A tryptophan stands out from a helix of our target, the ArnR1-like winged helix-turn-helix domain-containing protein from Sulfolobaceae. Polar and charged side chains surround it, and a stretch of strand lies nearby. The binder directed at this surface was an antibody Fv, whose heavy and light chains I will call HC and LC, numbering each sequentially. Every structure and every change in binding described here was predicted by computer, and none was measured.

The target sequence was: MTNYNLDPKSTELEVLEYLSVKGRDRAANISRATGLNNKTVWQSLQRLTETGMVVKDEFDVYSITESGKEAVAQLKSDKKMKMRYLAAKIARHVDEIDEDEIDTLEKLEKEIRKDT

The starting antibody was: VH: EVQLQQSGPELVQPGASVKISCKTSGYSSKKKFIHWVKQSHGKSLEWIGGINPYVEIASYKQSFKDKATLTVDKSSSTAYMELNSLTSEDSAVYYCATFRLAYWGQGTLVTVSA VL: DILLTQSPAILSVSPGERVSFSCRASQSVLFVLHWFQQRINGSPRLLIEYAEDLQSGIPSRFSGSGSGTDFTLTINSVESEDIADYYCQQTFTYDETFGSGTKLEIK

Co-folded model of the target and the binder:
Amino acid sequence: MTNYNLDPKSTELEVLEYLSVKGRDRAANISRATGLNNKTVWQSLQRLTETGMVVKDEFDVYSITESGKEAVAQLKSDKKMKMRYLAAKIARHVDEIDEDEIDTLEKLEKEIRKDT
Amino acid sequence: EVQLQQSGPELVQPGASVKISCKTSGYSSKKKFIHWVKQSHGKSLEWIGGINPYVEIASYKQSFKDKATLTVDKSSSTAYMELNSLTSEDSAVYYCATFRLAYWGQGTLVTVSA
Amino acid sequence: DILLTQSPAILSVSPGERVSFSCRASQSVLFVLHWFQQRINGSPRLLIEYAEDLQSGIPSRFSGSGSGTDFTLTINSVESEDIADYYCQQTFTYDETFGSGTKLEIK
């Protein structure tokens, strides 16, 4: 399957993944729901619109396209891309992580590396 | 380098249609949205709409929905805009642009004979 | 439809002077406003995105500021190559609009 030119660490992919679940939403709601700042969300949506991953309607609502859904599905099917995406997303949202989530990350890291 | 090459000037009669081409080159991704912009003589710019050549989905400014039709030919990396039912108010320079309006074609002058 | 009003219509300055271009929106566009330069017989050239983000290859004498309804493009020290028309554009709404334009003349 032809890959899409989305960086797995990008905020574009976080915005697109949100819309794959929600279907459609406005920029302000996306910012509130993801925790990404407004400018980051606007720039992400512009790039996604330019590449055909989302479309904006006359009511300023963004909807994911079939191309966007395929990009999210490709992300989920590629374990290396998915790990890079999740790591970047967690890093962007560190202020929202509690001690139980830190413990979970430590367990995962230990399982991957075996104490190197 | 990114280049957009537009078709040459058009002199047309009222009521006719015209089809303007915009051939893109100098970048590997054929997924970039192509915008179309109108500029009447001595006036500001007007966004007409745009089309993503990969998914072939067009978006139009409401005032141009019945005036313009946007299409693409993926094999030649060429976008097209067709303007129908031309009047003297359609006389303008028409631009194509890409990369969020960072790169522009040279413009195509359309003159509708009075 | 969001109206972008640029004032004045014509600015006439001497080389080396600082000049500012005003763009006022009929309603808030947050920071989703961009600036373009168009020299005579030329295509538009993107200068600034999102109110203040200078595009690659644009001289540092250009800067942008503002938010909401009031935006400013500034040239710190005008050069003869800056003779052009300047336009603002909002892409906050689906029906994107351009401003009325300001012509820069050098004395």
């Amino acid at each position: 399957m032809t890959n899409y030119n989305l960086d797995p660490k990008s905020t574009e992919l976080e915005v697109l993944e949100y819309l794959s679940v929600k279907g459609r939403d406005r920029a302000a709601n996306i910012s509130r729901a993801t925790g990404l700042n407004n400018k980051t969300v606007w720039q992400s949506l512009q790039r996604l619109t330019e590449t055909g991953m989302v479309v904006k309607d006359e009511f300023d609502v963004y909807s994911i396209t079939e191309s966007g859904k395929e990009a999210v599905a490709q992300l989920k099917s590629d374990k290396k891309m998915k790990m890079r995406y999740l790591a970047a997303k967690i890093a962007r949202h560190v202020d929202e992580i509690d001690e139980d989530e830190i413990d979970t990350l430590e367990k995962l890291e230990k399982e991957i590396r075996k104490d190197t | 380098e990114v280049q957009l090459q537009q078709s040459g000037p058009e002199l047309v009669q009222p009521g006719a249609s015209v089809k303007i081409s915009c051939k893109t080159s100098g970048y590997s991704s054929k997924k970039k949205f192509i915008h179309w912009v109108k500029q009447s003589h001595g006036k500001s710019l007007e966004w007409i709409g745009g089309i993503n050549p990969y998914v072939e989905i067009a978006s139009y400014k409401q005032s141009f929905k019945d005036k313009a039709t946007l299409t693409v030919d993926k094999s030649s990396s060429t976008a097209y805009m067709e303007l129908n039912s031309l009047t003297s108010e359609d006389s303008a320079v028409y631009y194509c642009a890409t990369f969020r309006l960072a790169y522009w074609g040279q413009g195509t002058l359309v003159t509708v004979s009075a | 439809d969001i109206l972008l009003t640029q004032s004045p219509a014509i600015l006439s300055v001497s080389p080396g002077e600082r000049v500012s271009f005003s763009c006022r929106a009929s309603q808030s566009v947050l920071f989703v406003l961009h600036w373009f330069q168009q020299r005579i017989n030329g295509s538009p050239r993107l200068l600034i995105e999102y109110a203040e983000d200078l595009q690659s290859g644009i001289p540092s004498r250009f800067s942008g500021s503002g938010s909401g309804t009031d935006f400013t493009l500034t040239i710190n020290s005008v050069e003869s190559e800056d003779i052009a028309d300047y336009y603002c554009q909002q892409t906050f709404t689906y029906d994107e609009t351009f401003g009325s334009g300001t012509k820069l003349e050098i004395k």

In the starting model, LC F31, V32, Y50 and F92 gathered around the tryptophan, target W42, while the LC's third loop reached target K56 through D60. Further along the helix, HC F33, H35, N52 and R100 met target E50. Each variant was made from the best design so far, the parent, and compared with it.

We began with LC L30V+F31Y, and predicted affinity decreased sharply. LC L30 had only grazed target W42, but LC F31 had rested against target N38, K39 and W42. Tyrosine's added hydroxyl may have been hard to accommodate there. The variant could not be placed reliably on the target, however, so there were no new contacts to check.

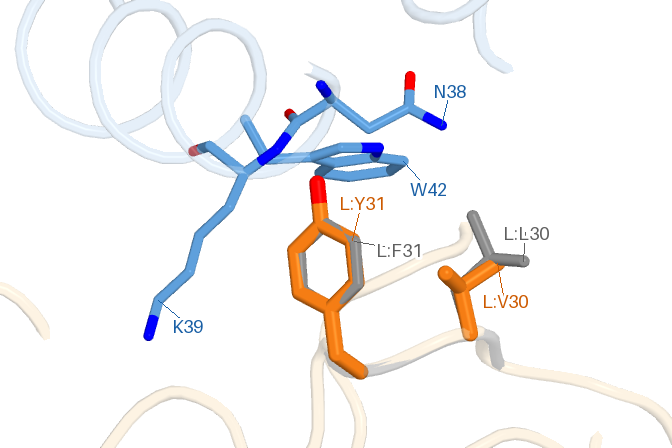
LC L30V+F31Y is laid onto the parent's pose near target N38, K39 and W42, with old side chains in gray, new ones in orange and target residues in blue. Throughout, dashed lines are the polar contacts of just the one model drawn; only those that persist from model to model count as bonds in the text.

LC Y50L+Y94N also brought a large decrease in predicted affinity. LC Y50 had lain against target W42 and Q43, and LC Y94 along target K56, D57 and E58, with a backbone hydrogen bond to D60. No dependable complex emerged, perhaps because two broad rings had given way to smaller side chains.

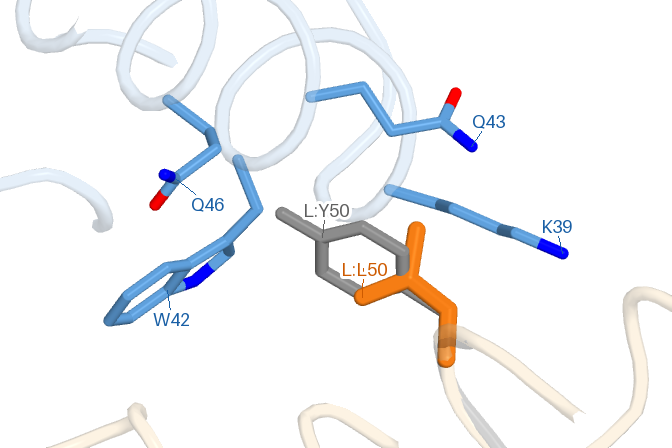
LC Y50L is superimposed on the parent's pose beside target K39, W42, Q43 and Q46.

With HC N52R+Y54I, predicted affinity decreased steeply. HC N52 had hydrogen-bonded to the backbone of target E50 and touched G52, whereas HC Y54 had no steady partner. A long arginine would plausibly struggle to reproduce that short-range bond, though the variant's pose was too uncertain to tell.

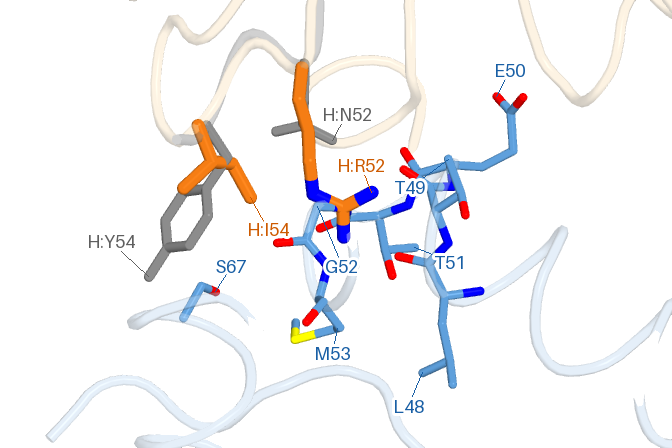
HC N52R+Y54I is overlaid on the parent's pose, with target L48 through M53 and S67.

Next came LC D53N+T93Q, for which predicted affinity decreased greatly. LC D53 had formed a salt bridge with target K39 and a hydrogen bond to Q43, while LC T93 merely brushed target K56 and D60. Asparagine keeps aspartate's shape but loses its charge, so the missing salt bridge was a reasonable suspect, unconfirmed for want of a trustworthy pose.

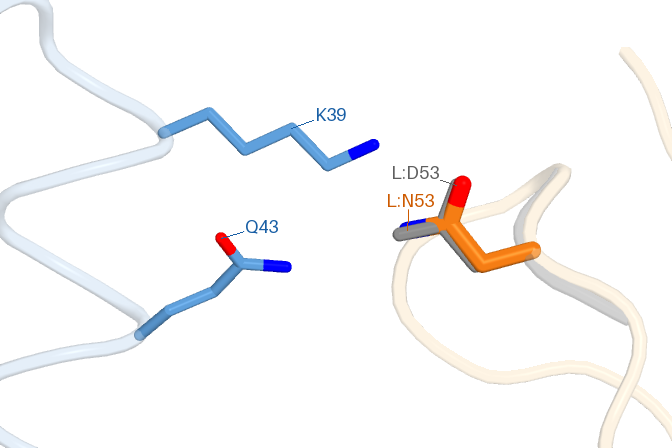
LC D53N is placed on the parent's pose next to target K39 and Q43.

HC Y54R + LC L30D produced a large decrease in predicted affinity, and the complex became uncertain. HC Y54 had made no lasting contact, and LC L30 only a faint one with target W42. Those contacts did not explain the result, and neither new charge could be singled out.

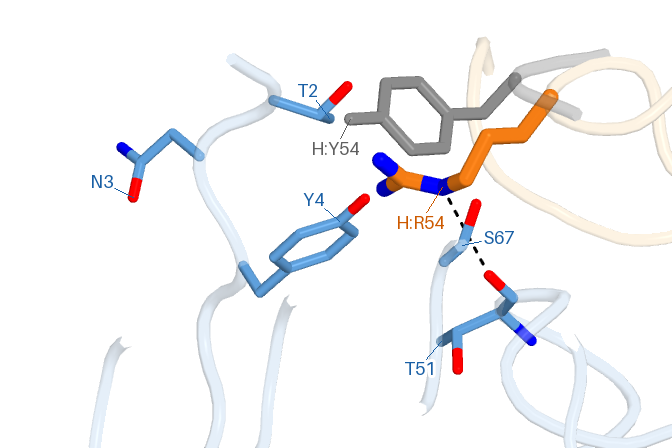
HC Y54R is shown with target T2, N3, Y4, T51 and S67.

Predicted affinity decreased heavily for LC F92L+Y94R. LC F92 had leaned on target W42 and made a backbone hydrogen bond to K56, and LC Y94 had covered target K56 through E58. Arginine might seem suited to the acidic target D57, E58 and D60, yet no convincing arrangement appeared. Flat rings may have fitted this surface better than their replacements.

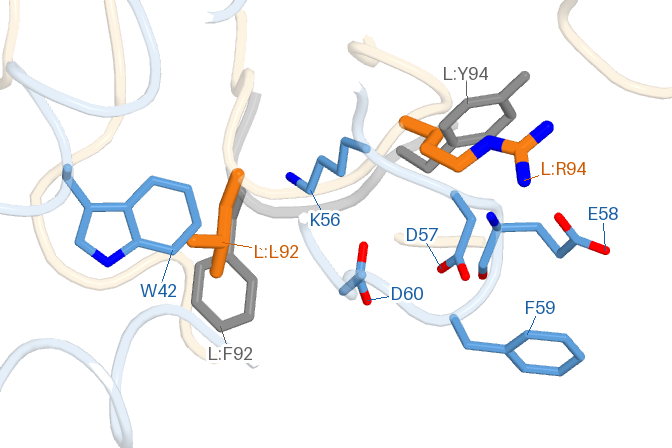
LC F92L+Y94R is laid over the parent's pose, with target W42 and K56 through D60.

For LC F31E+E52D, the outcome was a steep decrease in predicted affinity, with no well-defined complex. LC E52 had lacked a stable contact, which pointed suspicion toward LC F31. Glutamate could in principle pair with target K39, but it offers little of the nonpolar surface that phenylalanine had presented to W42.

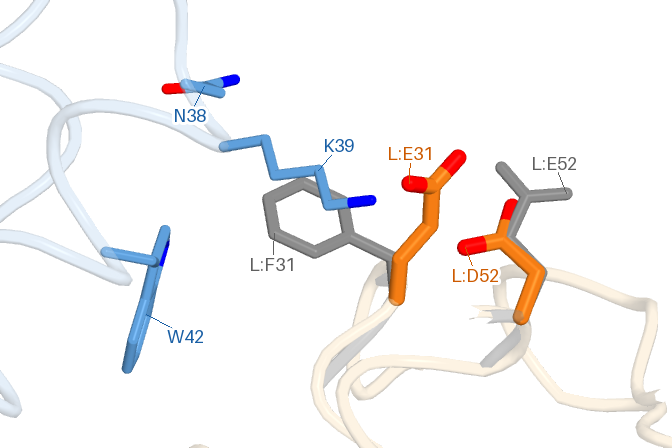
LC F31E+E52D is superimposed on the parent's pose near target N38, K39 and W42.

HC Y54F + LC T93P decreased predicted affinity by a wide margin and left the pose unresolved. HC Y54 had no regular partner, and LC T93 only skimmed target K56 and D60. Proline restricts the backbone, however, and I would guess it disturbed the neighbouring LC T91, F92 and Y94, all of which made backbone hydrogen bonds with the target.

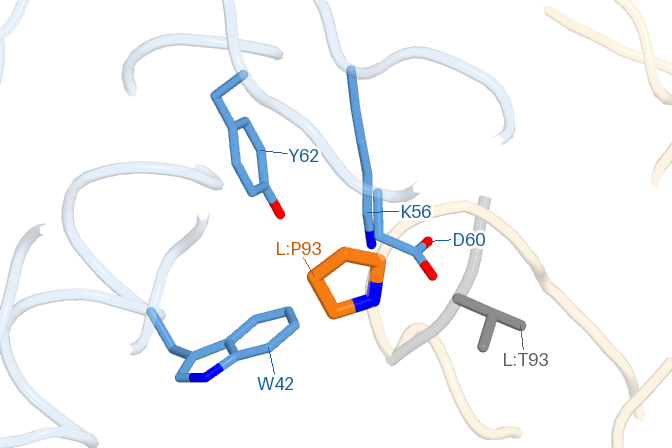
LC T93P is overlaid on the parent's pose with target W42, K56, D60 and Y62.

In the same loop, LC T91S+F92Q gave a large decrease in predicted affinity. Both original residues had made backbone hydrogen bonds to target K56, and LC F92 had also pressed against W42. Such bonds need not depend on the side chain, so losing the ring or loosening the loop seemed likelier causes, although the variant had no credible pose to inspect.

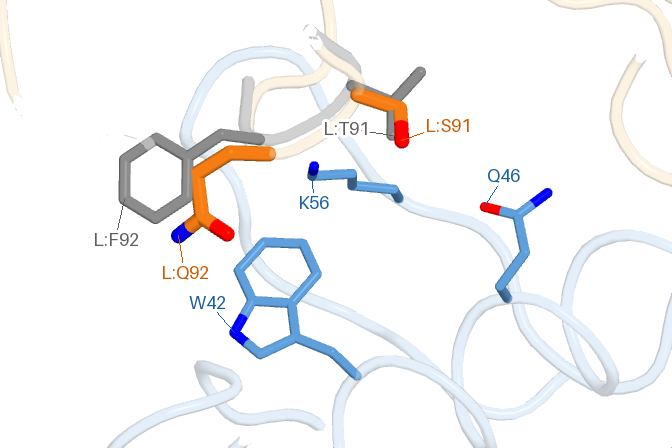
LC T91S+F92Q is placed on the parent's pose beside target W42, Q46 and K56.

With HC K32Y + LC F92Y, predicted affinity increased. HC K32 had scarcely reached target E50 and T51, whereas the tyrosine settled against T51. LC Y92 kept phenylalanine's contact with target W42 and its backbone hydrogen bond to K56. Elsewhere, HC Y54 came to rest on target S67. Added HC contact with the LC ring preserved was a plausible explanation, though neither substitution was tested alone. This variant became the parent.

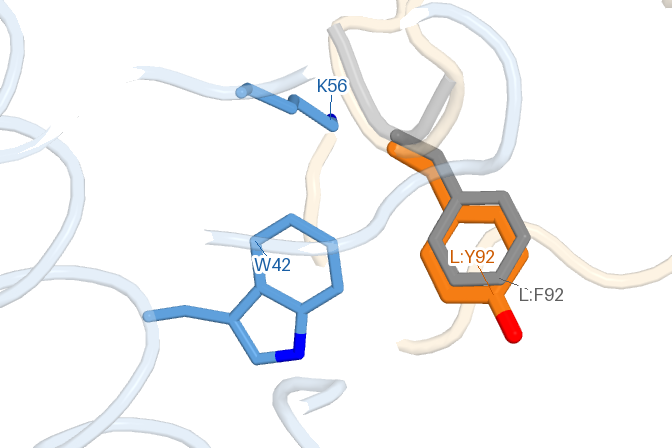
LC F92Y is shown with target W42 and K56.

On that background, LC F31I+Y94L decreased predicted affinity sharply. LC F31 had contacted target N38, K39 and W42, and LC Y94 had spanned target K56 through E58. Both replacements were hydrophobic, yet the complex could no longer be modelled with confidence, suggesting that ring shape mattered at one or both positions.

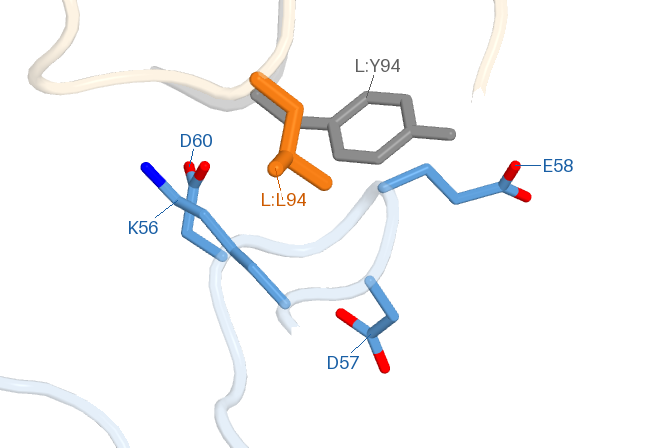
LC Y94L is laid onto the parent's pose beside target K56, D57, E58 and D60.

A large decrease in predicted affinity followed LC F31G+V32I. Both parent residues had touched target W42. Glycine removed one side chain entirely, and the extra carbon of isoleucine was unlikely to make up for it. The antibody found no dependable position on the target.

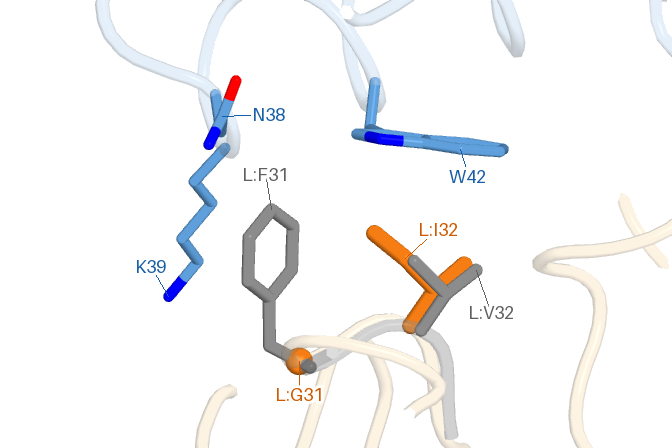
LC F31G+V32I is superimposed on the parent's pose with target N38, K39 and W42.

HC N52D + LC F31I led to a steep decrease in predicted affinity and an unreliable pose. HC N52 had hydrogen-bonded to the backbone of target E50, and aspartate cannot donate such a bond as an amide can. It also brings negative charge near a glutamate. Since the LC ring beside target W42 was lost too, either substitution could have been responsible.

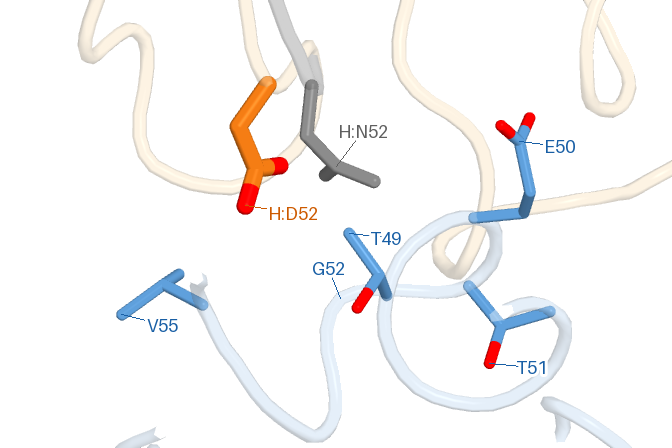
HC N52D is overlaid on the parent's pose near target T49 through G52 and V55.

Predicted affinity decreased greatly with HC R100G + LC F31E. HC R100 had lain against target Q46 and E50, with a backbone hydrogen bond to E50, but close to the like charge of target R47. Any relief of that repulsion apparently did not offset losing the arginine's contacts together with the LC F31 ring, and no clear complex remained.

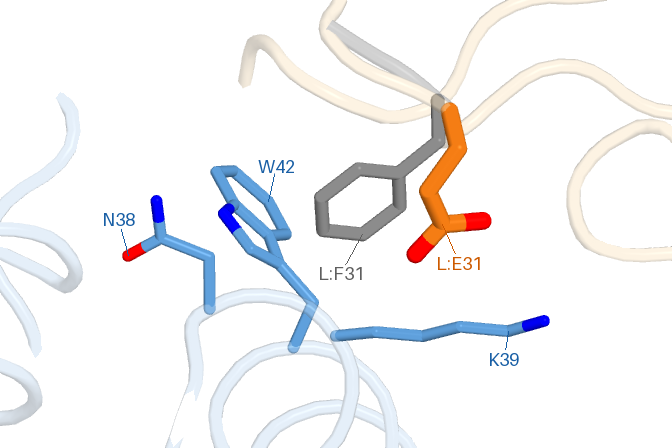
LC F31E is placed on the parent's pose with target N38, K39 and W42.

HC V55H + LC V32K caused a large decrease in predicted affinity. The HC valine had sat against target G52, and the LC valine against target W42. Larger, more polar side chains may have crowded these close contacts, but the pose was too doubtful to show it.

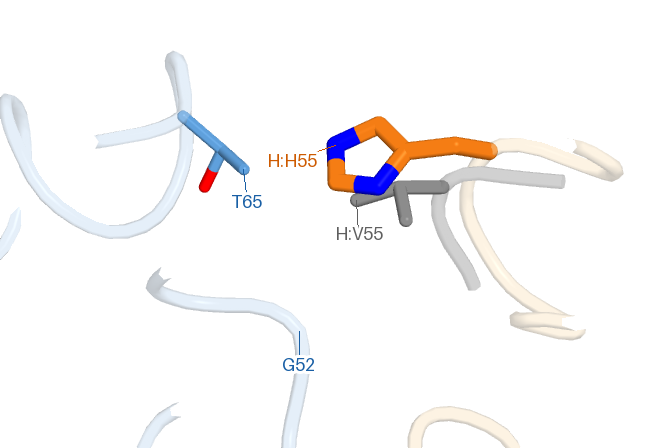
HC V55H is laid over the parent's pose beside target G52 and T65.

For HC F33M + LC L30D, predicted affinity increased greatly. HC M33 retained phenylalanine's contact with target E50 and the hydrogen bond between their backbones. LC L30 had hardly touched target W42, whereas the aspartate hydrogen-bonded to target N38. HC Y32 gained contact with target E50, while HC Y54 lost its contact with S67.

The new hydrogen bond and a more flexible side chain beside target E50 may both have helped. Recall that LC L30D had accompanied a large predicted decrease when paired with HC Y54R on the earlier parent, so its value could not be judged apart from its context. Both substitutions were carried forward.

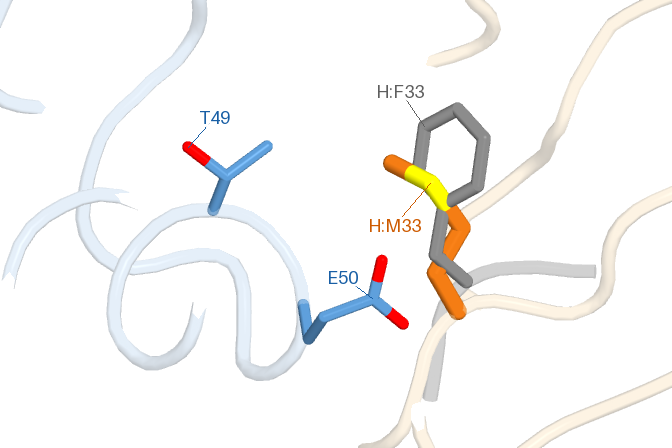
HC F33M is shown with target T49 and E50.

HC Y32V + LC Y94H left predicted affinity essentially unchanged. HC V32 gave up the tyrosine's contacts with target E50 and T51 and touched L6 instead. LC H94 lost contact with target K56 but kept D57, E58 and the backbone hydrogen bond to D60, perhaps because histidine is also a flat ring. Meanwhile HC V2 and Y27 reached target Y4, and HC M33 reached T49. Gains and losses may have cancelled, and the parent was retained.

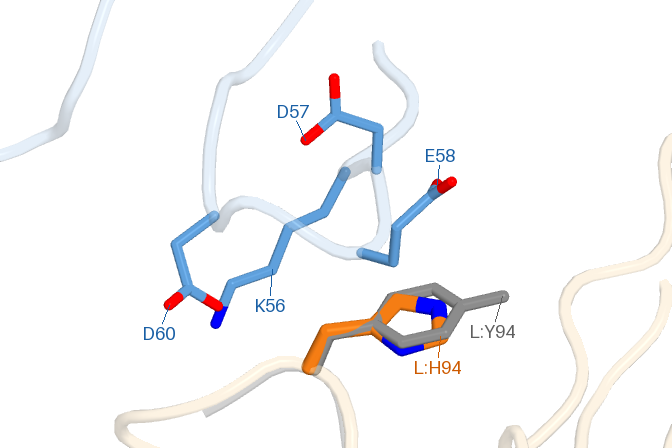
LC Y94H is shown with target K56, D57, E58 and D60.

The best design overall therefore carried HC K32Y+F33M and LC L30D+F92Y. Its interface was modelled confidently, and its predicted affinity was far above that of the starting antibody.

Its sequence was: VH: EVQLQQSGPELVQPGASVKISCKTSGYSSKKYMIHWVKQSHGKSLEWIGGINPYVEIASYKQSFKDKATLTVDKSSSTAYMELNSLTSEDSAVYYCATFRLAYWGQGTLVTVSA VL: DILLTQSPAILSVSPGERVSFSCRASQSVDFVLHWFQQRINGSPRLLIEYAEDLQSGIPSRFSGSGSGTDFTLTINSVESEDIADYYCQQTYTYDETFGSGTKLEIK

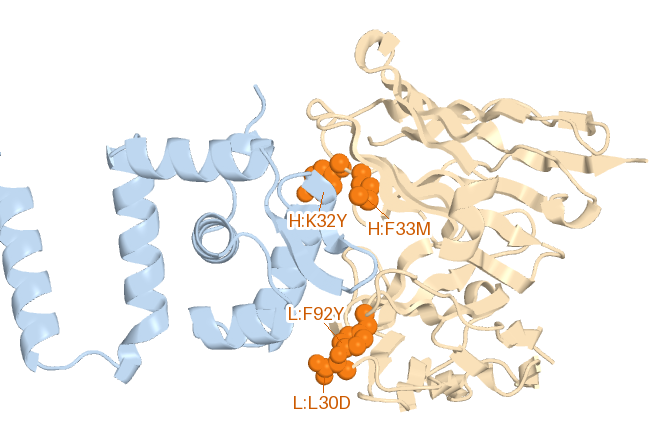
The whole final complex is shown with the target in pale blue, the binder in pale orange and the side chains that differ from the start as orange spheres.

So what did this target want? Because substitutions came in pairs, the answers remain inferences. Around target W42, the predictions favored a largely aromatic cluster: phenylalanine at LC 31, a small valine at LC 32, tyrosine at LC 50, and phenylalanine or tyrosine at LC 92. At its polar rim they favored aspartates, with LC D53 meeting target K39 and Q43, and LC D30 meeting N38. Along target K56 through D60, they favored backbone hydrogen bonds and a ring at LC 94, either tyrosine or histidine.

Around target E50, the favored design used hydrogen bonds from HC H35, N52 and R100, together with the backbone and flexible side chain of HC M33. HC Y32 added contact with target E50 and T51, though that position also tolerated valine, and HC I57 rested on target V55.

The predictions argued against replacing LC F31, even with tyrosine, and against nonaromatic residues at LC 50, 92 and 94. They also disfavored variants that neutralized LC D53, put a charge at HC 52, stripped away HC R100, enlarged the contacting valines, or changed HC Y54 or LC T91 or T93. Above all, they favored keeping the rings and hydrogen bonds around target W42 and E50 while adding contacts at the edges.